Designing a nanobody against Enterococcus propanediol dehydratase

This site on propanediol dehydratase from Enterococcus poses a problem of mixed chemistry. A helical face and its neighbouring loops set charges, hydroxyls and amides among aromatic and aliphatic side chains. A binder has to cover the nonpolar surface while compensating the polar groups for the water they lose.

The target sequence, which may be one domain of the enzyme, is: MELELNVRPVVLIYHDNRSSTEDIQFVLYGMEEEKIPYSLEQKNFSTATEAAYVAANTSSLNVGIGYVNNEVVLHYKNLAPETPYQSIQRVVTCPPLILKNFGGNAARLVKGVPFKSIDPMEVKA

The starting nanobody is: QVQLQESGGGLVQAGGSLRLSCAVSGITVSDYNMYWYRQAPGKQRELVAIIDTDGSTNYADSAKGRFTISRDNTKNTVYLQMDNLKPEDTAVYYCNAFIDDKSYWGQGTQVTVSS

Backbone model:
């Protein structure tokens, strides 16, 4: 008997109504490259850290991303709410490879494998 | 100074109901998202319910259909109505506000559900 899972766990991404999802397209590509599914939902929070933490606590994969006020944050259910794994300020001017590595890191957190660098001085983009 | 104080916990038989209250001072509860978390012995703290500034609510899967978060802006108080309680709902319940990337927690109120 083959069981089909009708509910797929996803990395949950919250963005507010003032943030264009096009700004984080390379974050989405990073997760797609690592083959981890995500759900992108509009929900308003005052900060990206709050959004990411709530997303992590809502996601069955325990990984959340928040995009608010030109900041994107990667969070995990087991962390203190104030202390996310990674953040990027000034998303709209961030190099695409940095955003892609950030998205890949959300997927890598799910898989339990080492993160890629998001430091511009370490990434030869 | 932001202060949160939970009350309304206690011992209840399975299938029973409790209403938790969170009295808040130092902020206006309608200006911020407000949260209920719980922590069972030996487990990590987990999110139970959210009420947004616009009054929208969200629930953990374990709470959906049984718990209702609400607030009374005139009393500056957040509530958690818990119905059809189960032994696995036994935990310390915490009210929380997340303001300027800082969490504020109450002291917690114990809920114990006997079988």
């Amino acid at each position: 008997m083959e069981l089909e899972l009708n509910v797929r766990p996803v990395v949950l991404i919250y963005h507010d109504n003032r943030s264009s999802t096009e700004d984080i397209q390379f974050v989405l590509y990073g997760m797609e490259e690592e083959k981890i599914p995500y759900s992108l939902e509009q929900k308003n929070f005052s900060t990206a850290t709050e959004a990411a933490y709530v997303a992590a606590n809502t996601s069955s994969l325990n990984v959340g991303i928040g995009y608010v006020n030109n900041e994107v944050v990667l969070h995990y259910k087991n962390l203190a709410p104030e202390t996310p794994y990674q953040s990027i300020q000034r998303v709209v001017t961030c190099p695409p490879l940095i955003l892609k590595n950030f998205g890949g890191n959300a997927a890598r957190l799910v898989k339990g494998v080492p993160f890629k660098s998001i430091d511009p001085m370490e990434v030869k983009a | 100074q932001v202060q949160l104080q939970e009350s309304g916990g206690g011992l209840v038989q399975a299938g029973g109901s409790l209403r938790l209250s969170c009295a808040v001072s130092g902020i206006t509860v309608s200006d911020y998202n407000m949260y209920w978390y719980r922590q069972a012995p030996g487990k990590q703290r987990e999110l139970v319910a959210i009420i947004d500034t616009d009054g929208s609510t969200n629930y953990a899967d374990s709470a959906k259909g049984r718990f209702t978060i609400s607030r009374d802006n005139t009393k500056n108080t957040v509530y958690l109505q818990m119905d059809n309680l189960k032994p696995e709902d036994t935990a310390v319940y915490y009210c929380n506000a997340f303001i300027d990337d800082k969490s504020y927690w109450g002291q917690g109120t114990q809920v114990t559900v006997s079988s």

All structures and binding outcomes here are a computer model's predictions, not measurements. Residues are numbered sequentially along each chain, not by an antibody scheme.

At the start, the nanobody's N33 and Y35 in CDR1 hydrogen bond to target E50, and D52 in CDR2 forms a salt bridge with target K43. In CDR3, F98 lies against target T49, E50 and P81, D101 hydrogen bonds to target T47, and S103 has a backbone hydrogen bond with target E82. Framework residues Y37, Q44 and L47 meet target Y53, N78 and N57, respectively. Each design is made from, and compared with, the best so far, called the working design. Substitutions are always in the nanobody.

The first design combines D52->S in CDR2 with S103->L in CDR3, and predicted binding is much weaker. The substitutions remove the charge that pairs with target K43 and put a bulky hydrophobic group beside target E82. The model finds no reliable placement for this nanobody, and either change could be responsible.

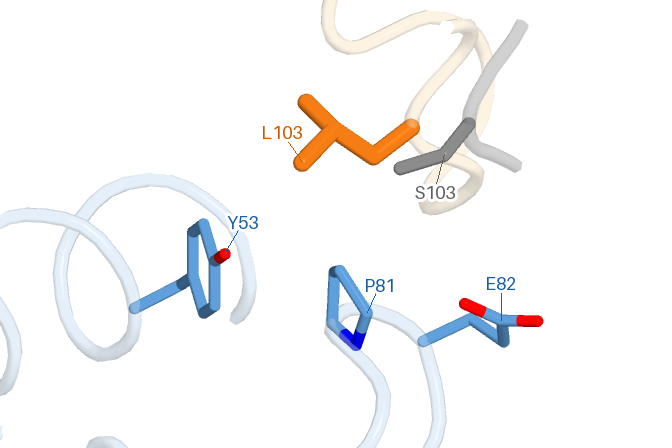
S103->L is shown near target Y53, P81 and E82, with the old side chain in gray, the new one in orange and target residues in blue. Only one of the repeated predictions is pictured each time, with dashes for its possible hydrogen bonds; a bond that most other predictions lack is treated as absent in the text.

Made alone, D52->S is predicted to be harmless. Serine only grazes target K43, but the nanobody's S56 gains a hydrogen bond to that lysine and its Y35 gains contact with target Y53. The salt bridge thus appears dispensable, which points to S103->L, alone or in combination, as the cause of the previous loss. The starting sequence remains the working design.

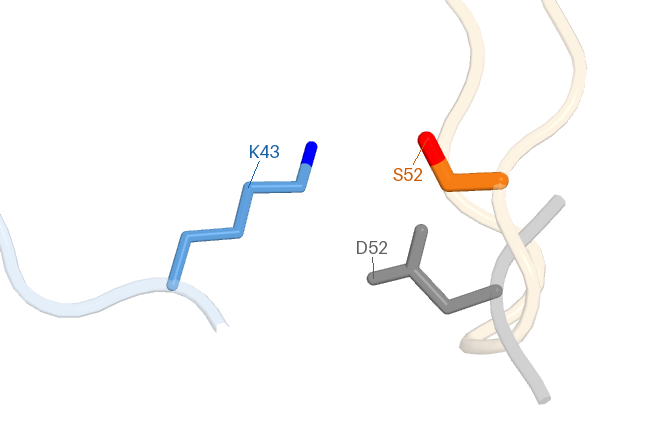
D52->S is shown beside target K43.

In CDR3, D101->E is far inferior by the score. Aspartate both touches and hydrogen bonds to target T47, whereas the glutamate design has no dependable modelled pose. Since the charge is unchanged, the likely trouble is the extra methylene, which would displace the carboxylate.

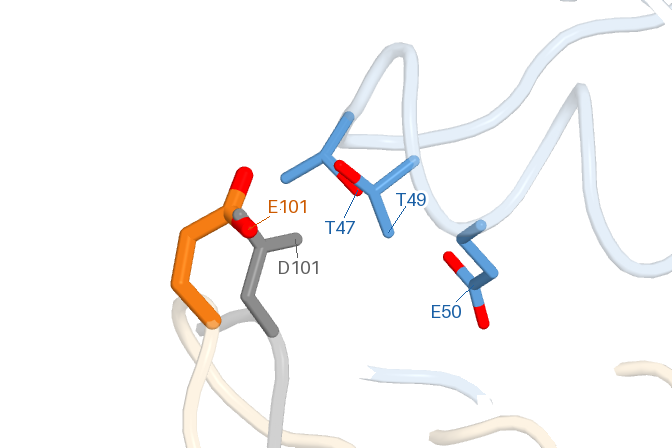
D101->E is shown with target T47, T49 and E50.

With D101->L, the nanobody is much less likely to bind, by the model. Leucine branches at the same atom as aspartate, but its side chain cannot accept a hydrogen bond from target T47. No convincing complex emerges, suggesting that a similar shape is not enough.

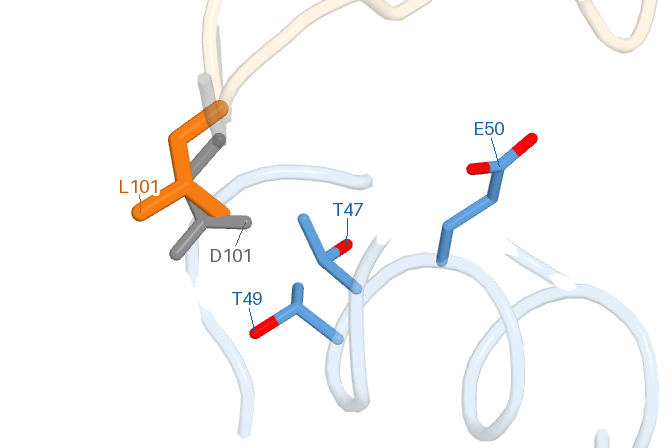
D101->L appears beside target T47, T49 and E50.

The CDR2 substitution N58->D is predicted to be very helpful. Asparagine has no steady partner, while the similarly sized aspartate forms a salt bridge with target K43. The pose also shifts: the nanobody's N33 trades its hydrogen bond to target E50 for one to the backbone of target N44, and its F98 reaches target Y53. The gain may reflect both the charge pair and the new seating. This becomes the working design.

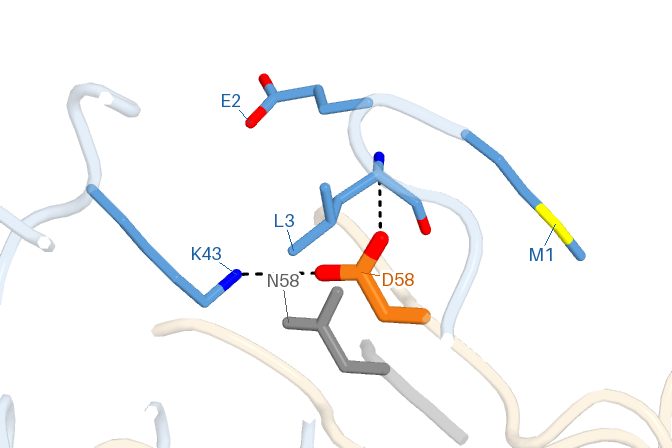
N58->D is shown with target M1, E2, L3 and K43.

In CDR1, Y35->F makes predicted binding much weaker. Tyrosine rests on target V54 and hydrogen bonds to target E50, and with phenylalanine the model cannot settle on a complex. Only the hydroxyl has been removed, so its bond to the glutamate is probably an anchor of the interface.

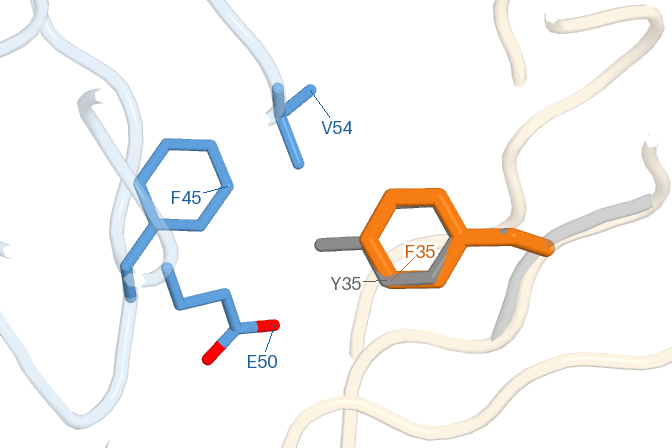
Y35->F is laid onto the earlier design's pose, near target F45, E50 and V54.

S103->G in CDR3 leaves predicted binding about the same. Serine contacts target P81 and shares a backbone hydrogen bond with target E82, while glycine hardly reaches either. New contacts may compensate, as the nanobody's Q44, D101 and W105 settle against target N78, T49 and Y53, respectively. The working design keeps serine.

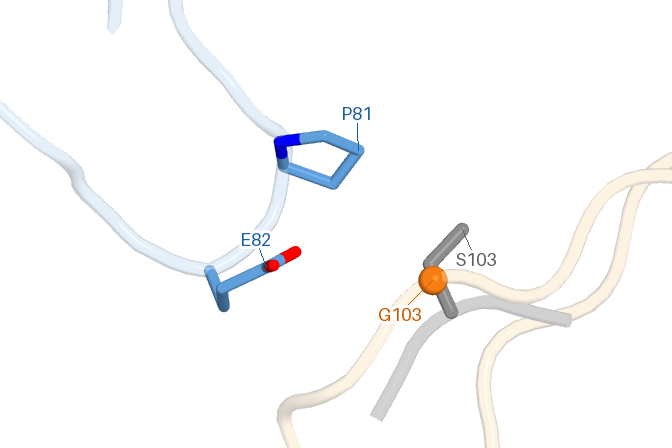
S103->G is shown beside target P81 and E82.

The next design carries Y59->W in CDR2 and is neither superior nor inferior by the score. Tyrosine merely brushes target L5, and tryptophan brushes target L3 and L5. The position seems too peripheral for a larger ring to bury useful surface, and the substitution is not kept.

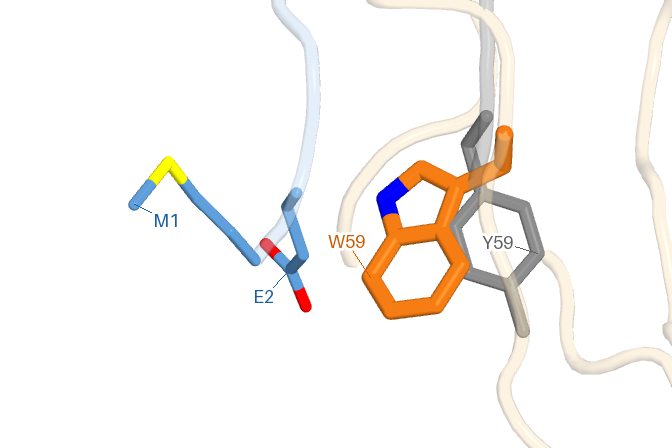
Y59->W is shown with target M1 and E2.

Back in CDR3, D101->T is predicted to be very harmful. Aspartate's hydrogen bond to target T47 gives way to an uncertain pose. Threonine can form hydrogen bonds, but it is neutral and has a shorter reach, so it probably cannot stand in for the carboxylate.

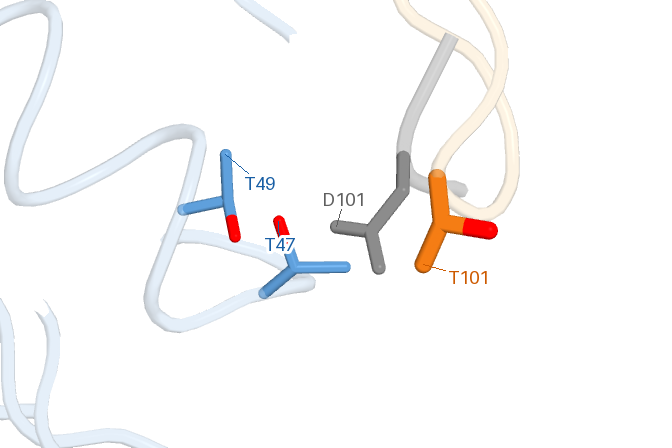
D101->T is shown near target T47 and T49.

A design with Y35->N in CDR1 and S103->H in CDR3 is much less likely to bind, by the model. Asparagine is probably too short to span target V54 and E50 as tyrosine does, and histidine may crowd target P81 and E82. With two changes and no trustworthy structure, the loss cannot be apportioned.

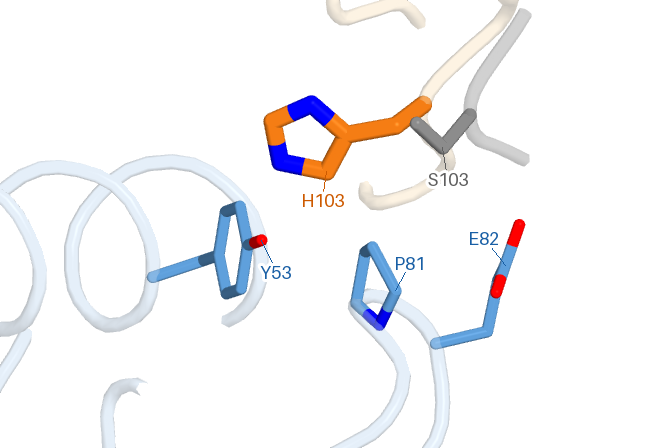
S103->H is laid onto the earlier design's pose, near target Y53, P81 and E82.

For D101->I, predicted binding is far weaker. Isoleucine offers only hydrocarbon where aspartate hydrogen bonds to target T47, and the model again fails to place the nanobody reliably. Taken with glutamate, leucine and threonine, this suggests that the position needs a carboxylate on a short side chain.

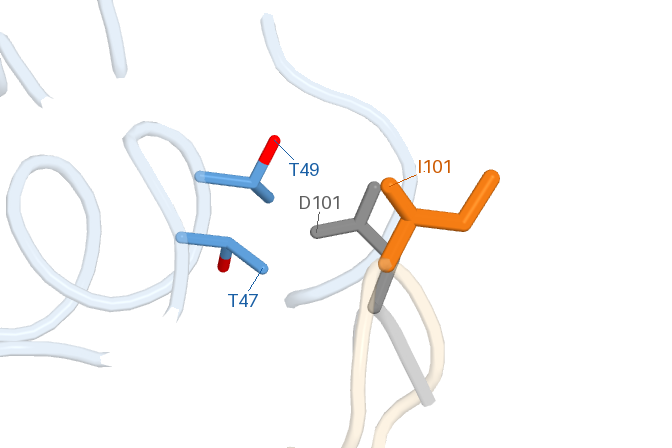
D101->I appears with target T47 and T49.

In CDR2, D58->L is far inferior by the score. The salt bridge to target K43 disappears, and leucine only skims target V54 and T58. The pose shifts, returning the nanobody's N33 from target N44 to E50 and parting its F98 and S103 from target Y53 and P81. Its Y37 gains a hydrogen bond to target Y53 and its I50 meets target V54, but these apparently do not cover the losses.

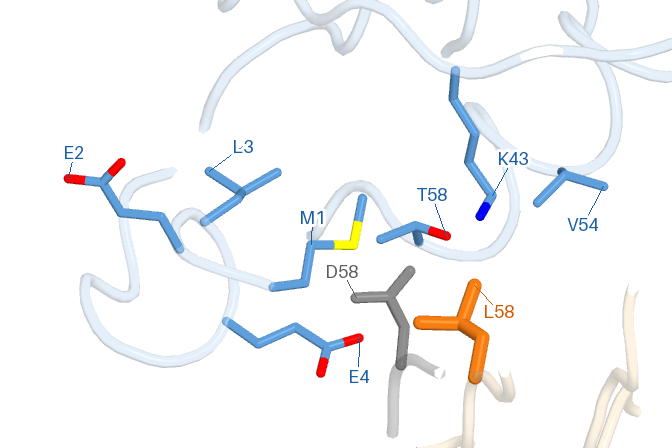
D58->L is shown with target M1 through E4, K43, V54 and T58.

Together, Y35->G in CDR1 and D101->P in CDR3 are predicted to be very harmful. The side chains that hydrogen bond to target E50 and T47 are both gone, and no credible pose remains. Glycine also loosens a backbone while proline constrains it, so either substitution could account for the result.

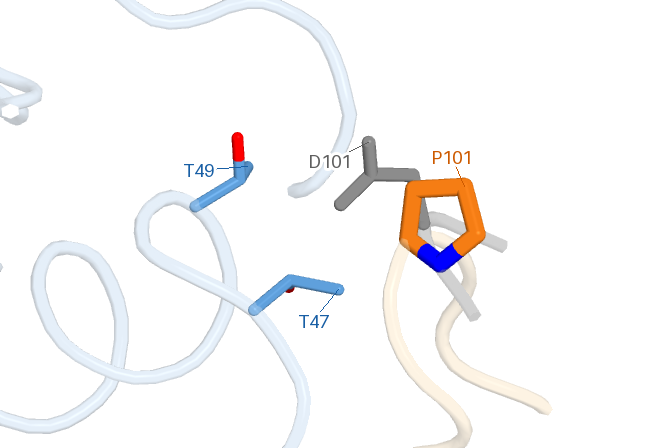
D101->P is laid onto the earlier design's pose, beside target T47 and T49.

D58->Y in CDR2 leaves the nanobody much less likely to bind, by the model. A large neutral ring cannot keep aspartate's salt bridge with target K43, and the complex is too uncertain to reveal any replacement contact. Aspartate outranks asparagine, leucine and tyrosine here, which suggests that charge matters in this working design.

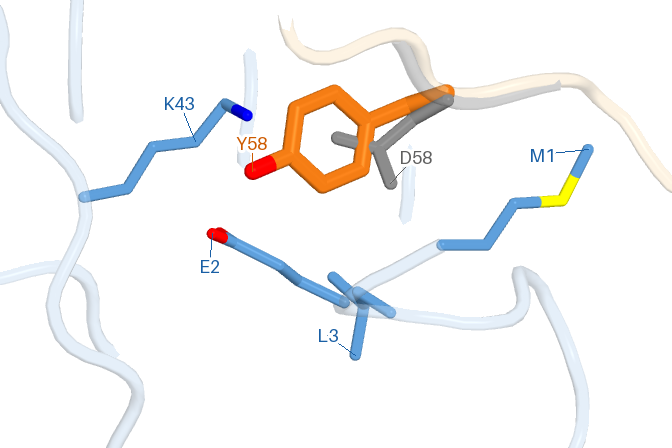
D58->Y is shown near target M1, E2, L3 and K43.

Also in CDR2, D52->F makes predicted binding stronger. The salt bridge to target K43 is replaced by a ring lying against target K43 and F45. Lysine has a long hydrocarbon stem, and together with a phenylalanine it can offer a nonpolar patch. Covering that patch plausibly explains a gain that the small serine did not deliver earlier. The nanobody's D58 also loses its salt bridge to target K43, so the contacts no longer explain what that aspartate contributes. The working design now carries F52 and D58.

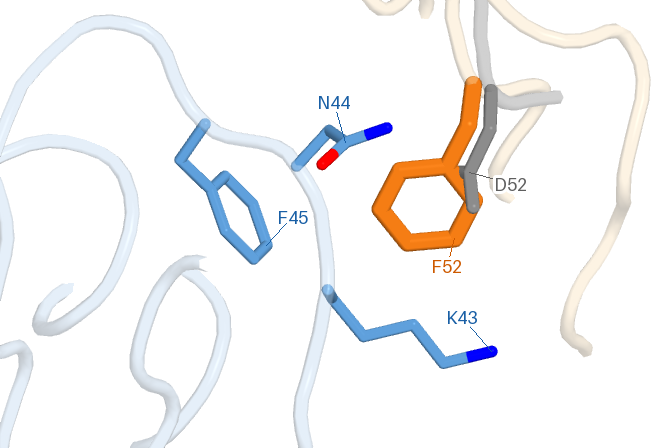
D52->F is shown with target K43, N44 and F45.

The CDR3 substitution K102->D is predicted to be harmless, with no real gain. Lysine and aspartate each make only glancing contact with target E82. Reversing the charge should matter in a tight ion pair, so this side chain probably remains largely in water. Lysine stays in the working design.

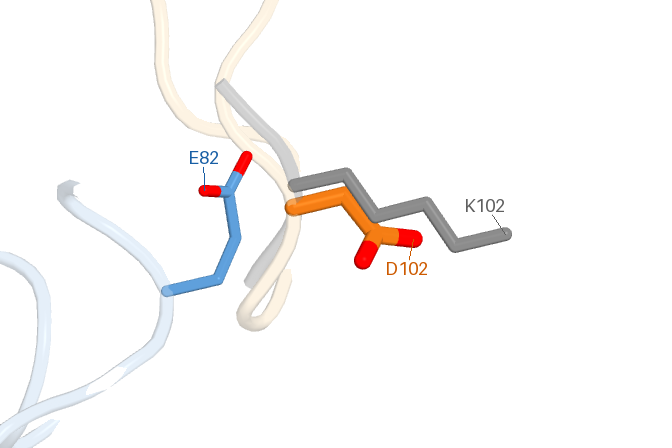
K102->D is shown beside target E82.

A design pairing F98->W with D100->G, both in CDR3, is superior by the score. Tryptophan keeps phenylalanine's contacts with target E50, Y53 and P81 and extends to T49. At position 100, aspartate has no steady partner, and glycine lightly touches target S46 and T47. The nanobody's D101 gains a hydrogen bond to target T49, while its S103 loses one to target E82. The larger ring may fill the surface better, and glycine may let the loop adjust, but neither is tested alone. Both are carried forward.

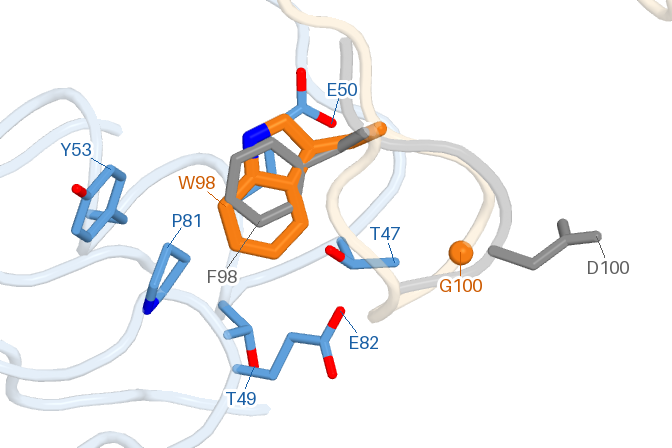
F98->W and D100->G are shown with target T47, T49, E50, Y53, P81 and E82.

The best design overall combines D52->F, N58->D, F98->W and D100->G. Its predicted binding is much stronger than that of the starting nanobody, and its interface is modelled with confidence.

Its sequence is: QVQLQESGGGLVQAGGSLRLSCAVSGITVSDYNMYWYRQAPGKQRELVAIIFTDGSTDYADSAKGRFTISRDNTKNTVYLQMDNLKPEDTAVYYCNAWIGDKSYWGQGTQVTVSS

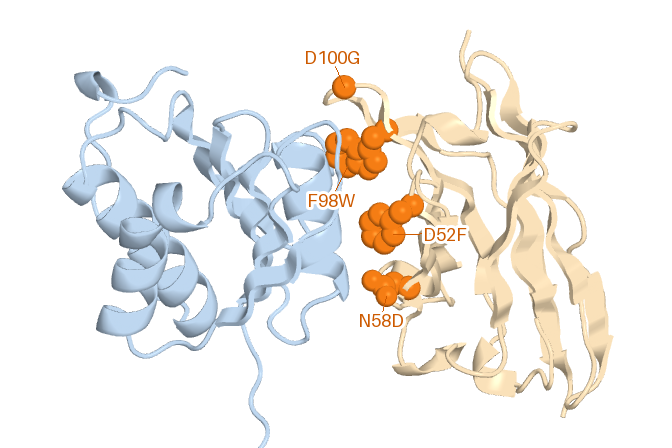
The whole final complex is shown with the target in pale blue, the nanobody in pale orange and the side chains that differ from the start as orange spheres.

Against this target, the predictions favor precise polar anchors with aromatic packing around them. The anchors are the nanobody's Y35, whose hydroxyl meets target E50, and its D101, whose short acidic side chain sits by target T47 and T49. The packing comes from F52 against target K43 and F45, and from a large ring at 98 across target T49, E50, Y53 and P81, where tryptophan is favored in company with glycine at 100. Aspartate is the preferred residue among those tried at 58, although its salt bridge does not persist beside F52. In support, the nanobody's N33 bonds to the backbone of target N44, and its framework residues Y37, R45, L47 and W105 together cover target Y53, N57 and P81.

The predictions disfavor removing the hydroxyl at nanobody position 35, lengthening or neutralizing the aspartate at 101, and placing bulky neutral residues at 58. Position 103 is probably best kept small, as serine or glycine, though larger residues are tried only alongside other changes. Positions 59 and 102 tolerate the substitutions tried there but gain nothing from them.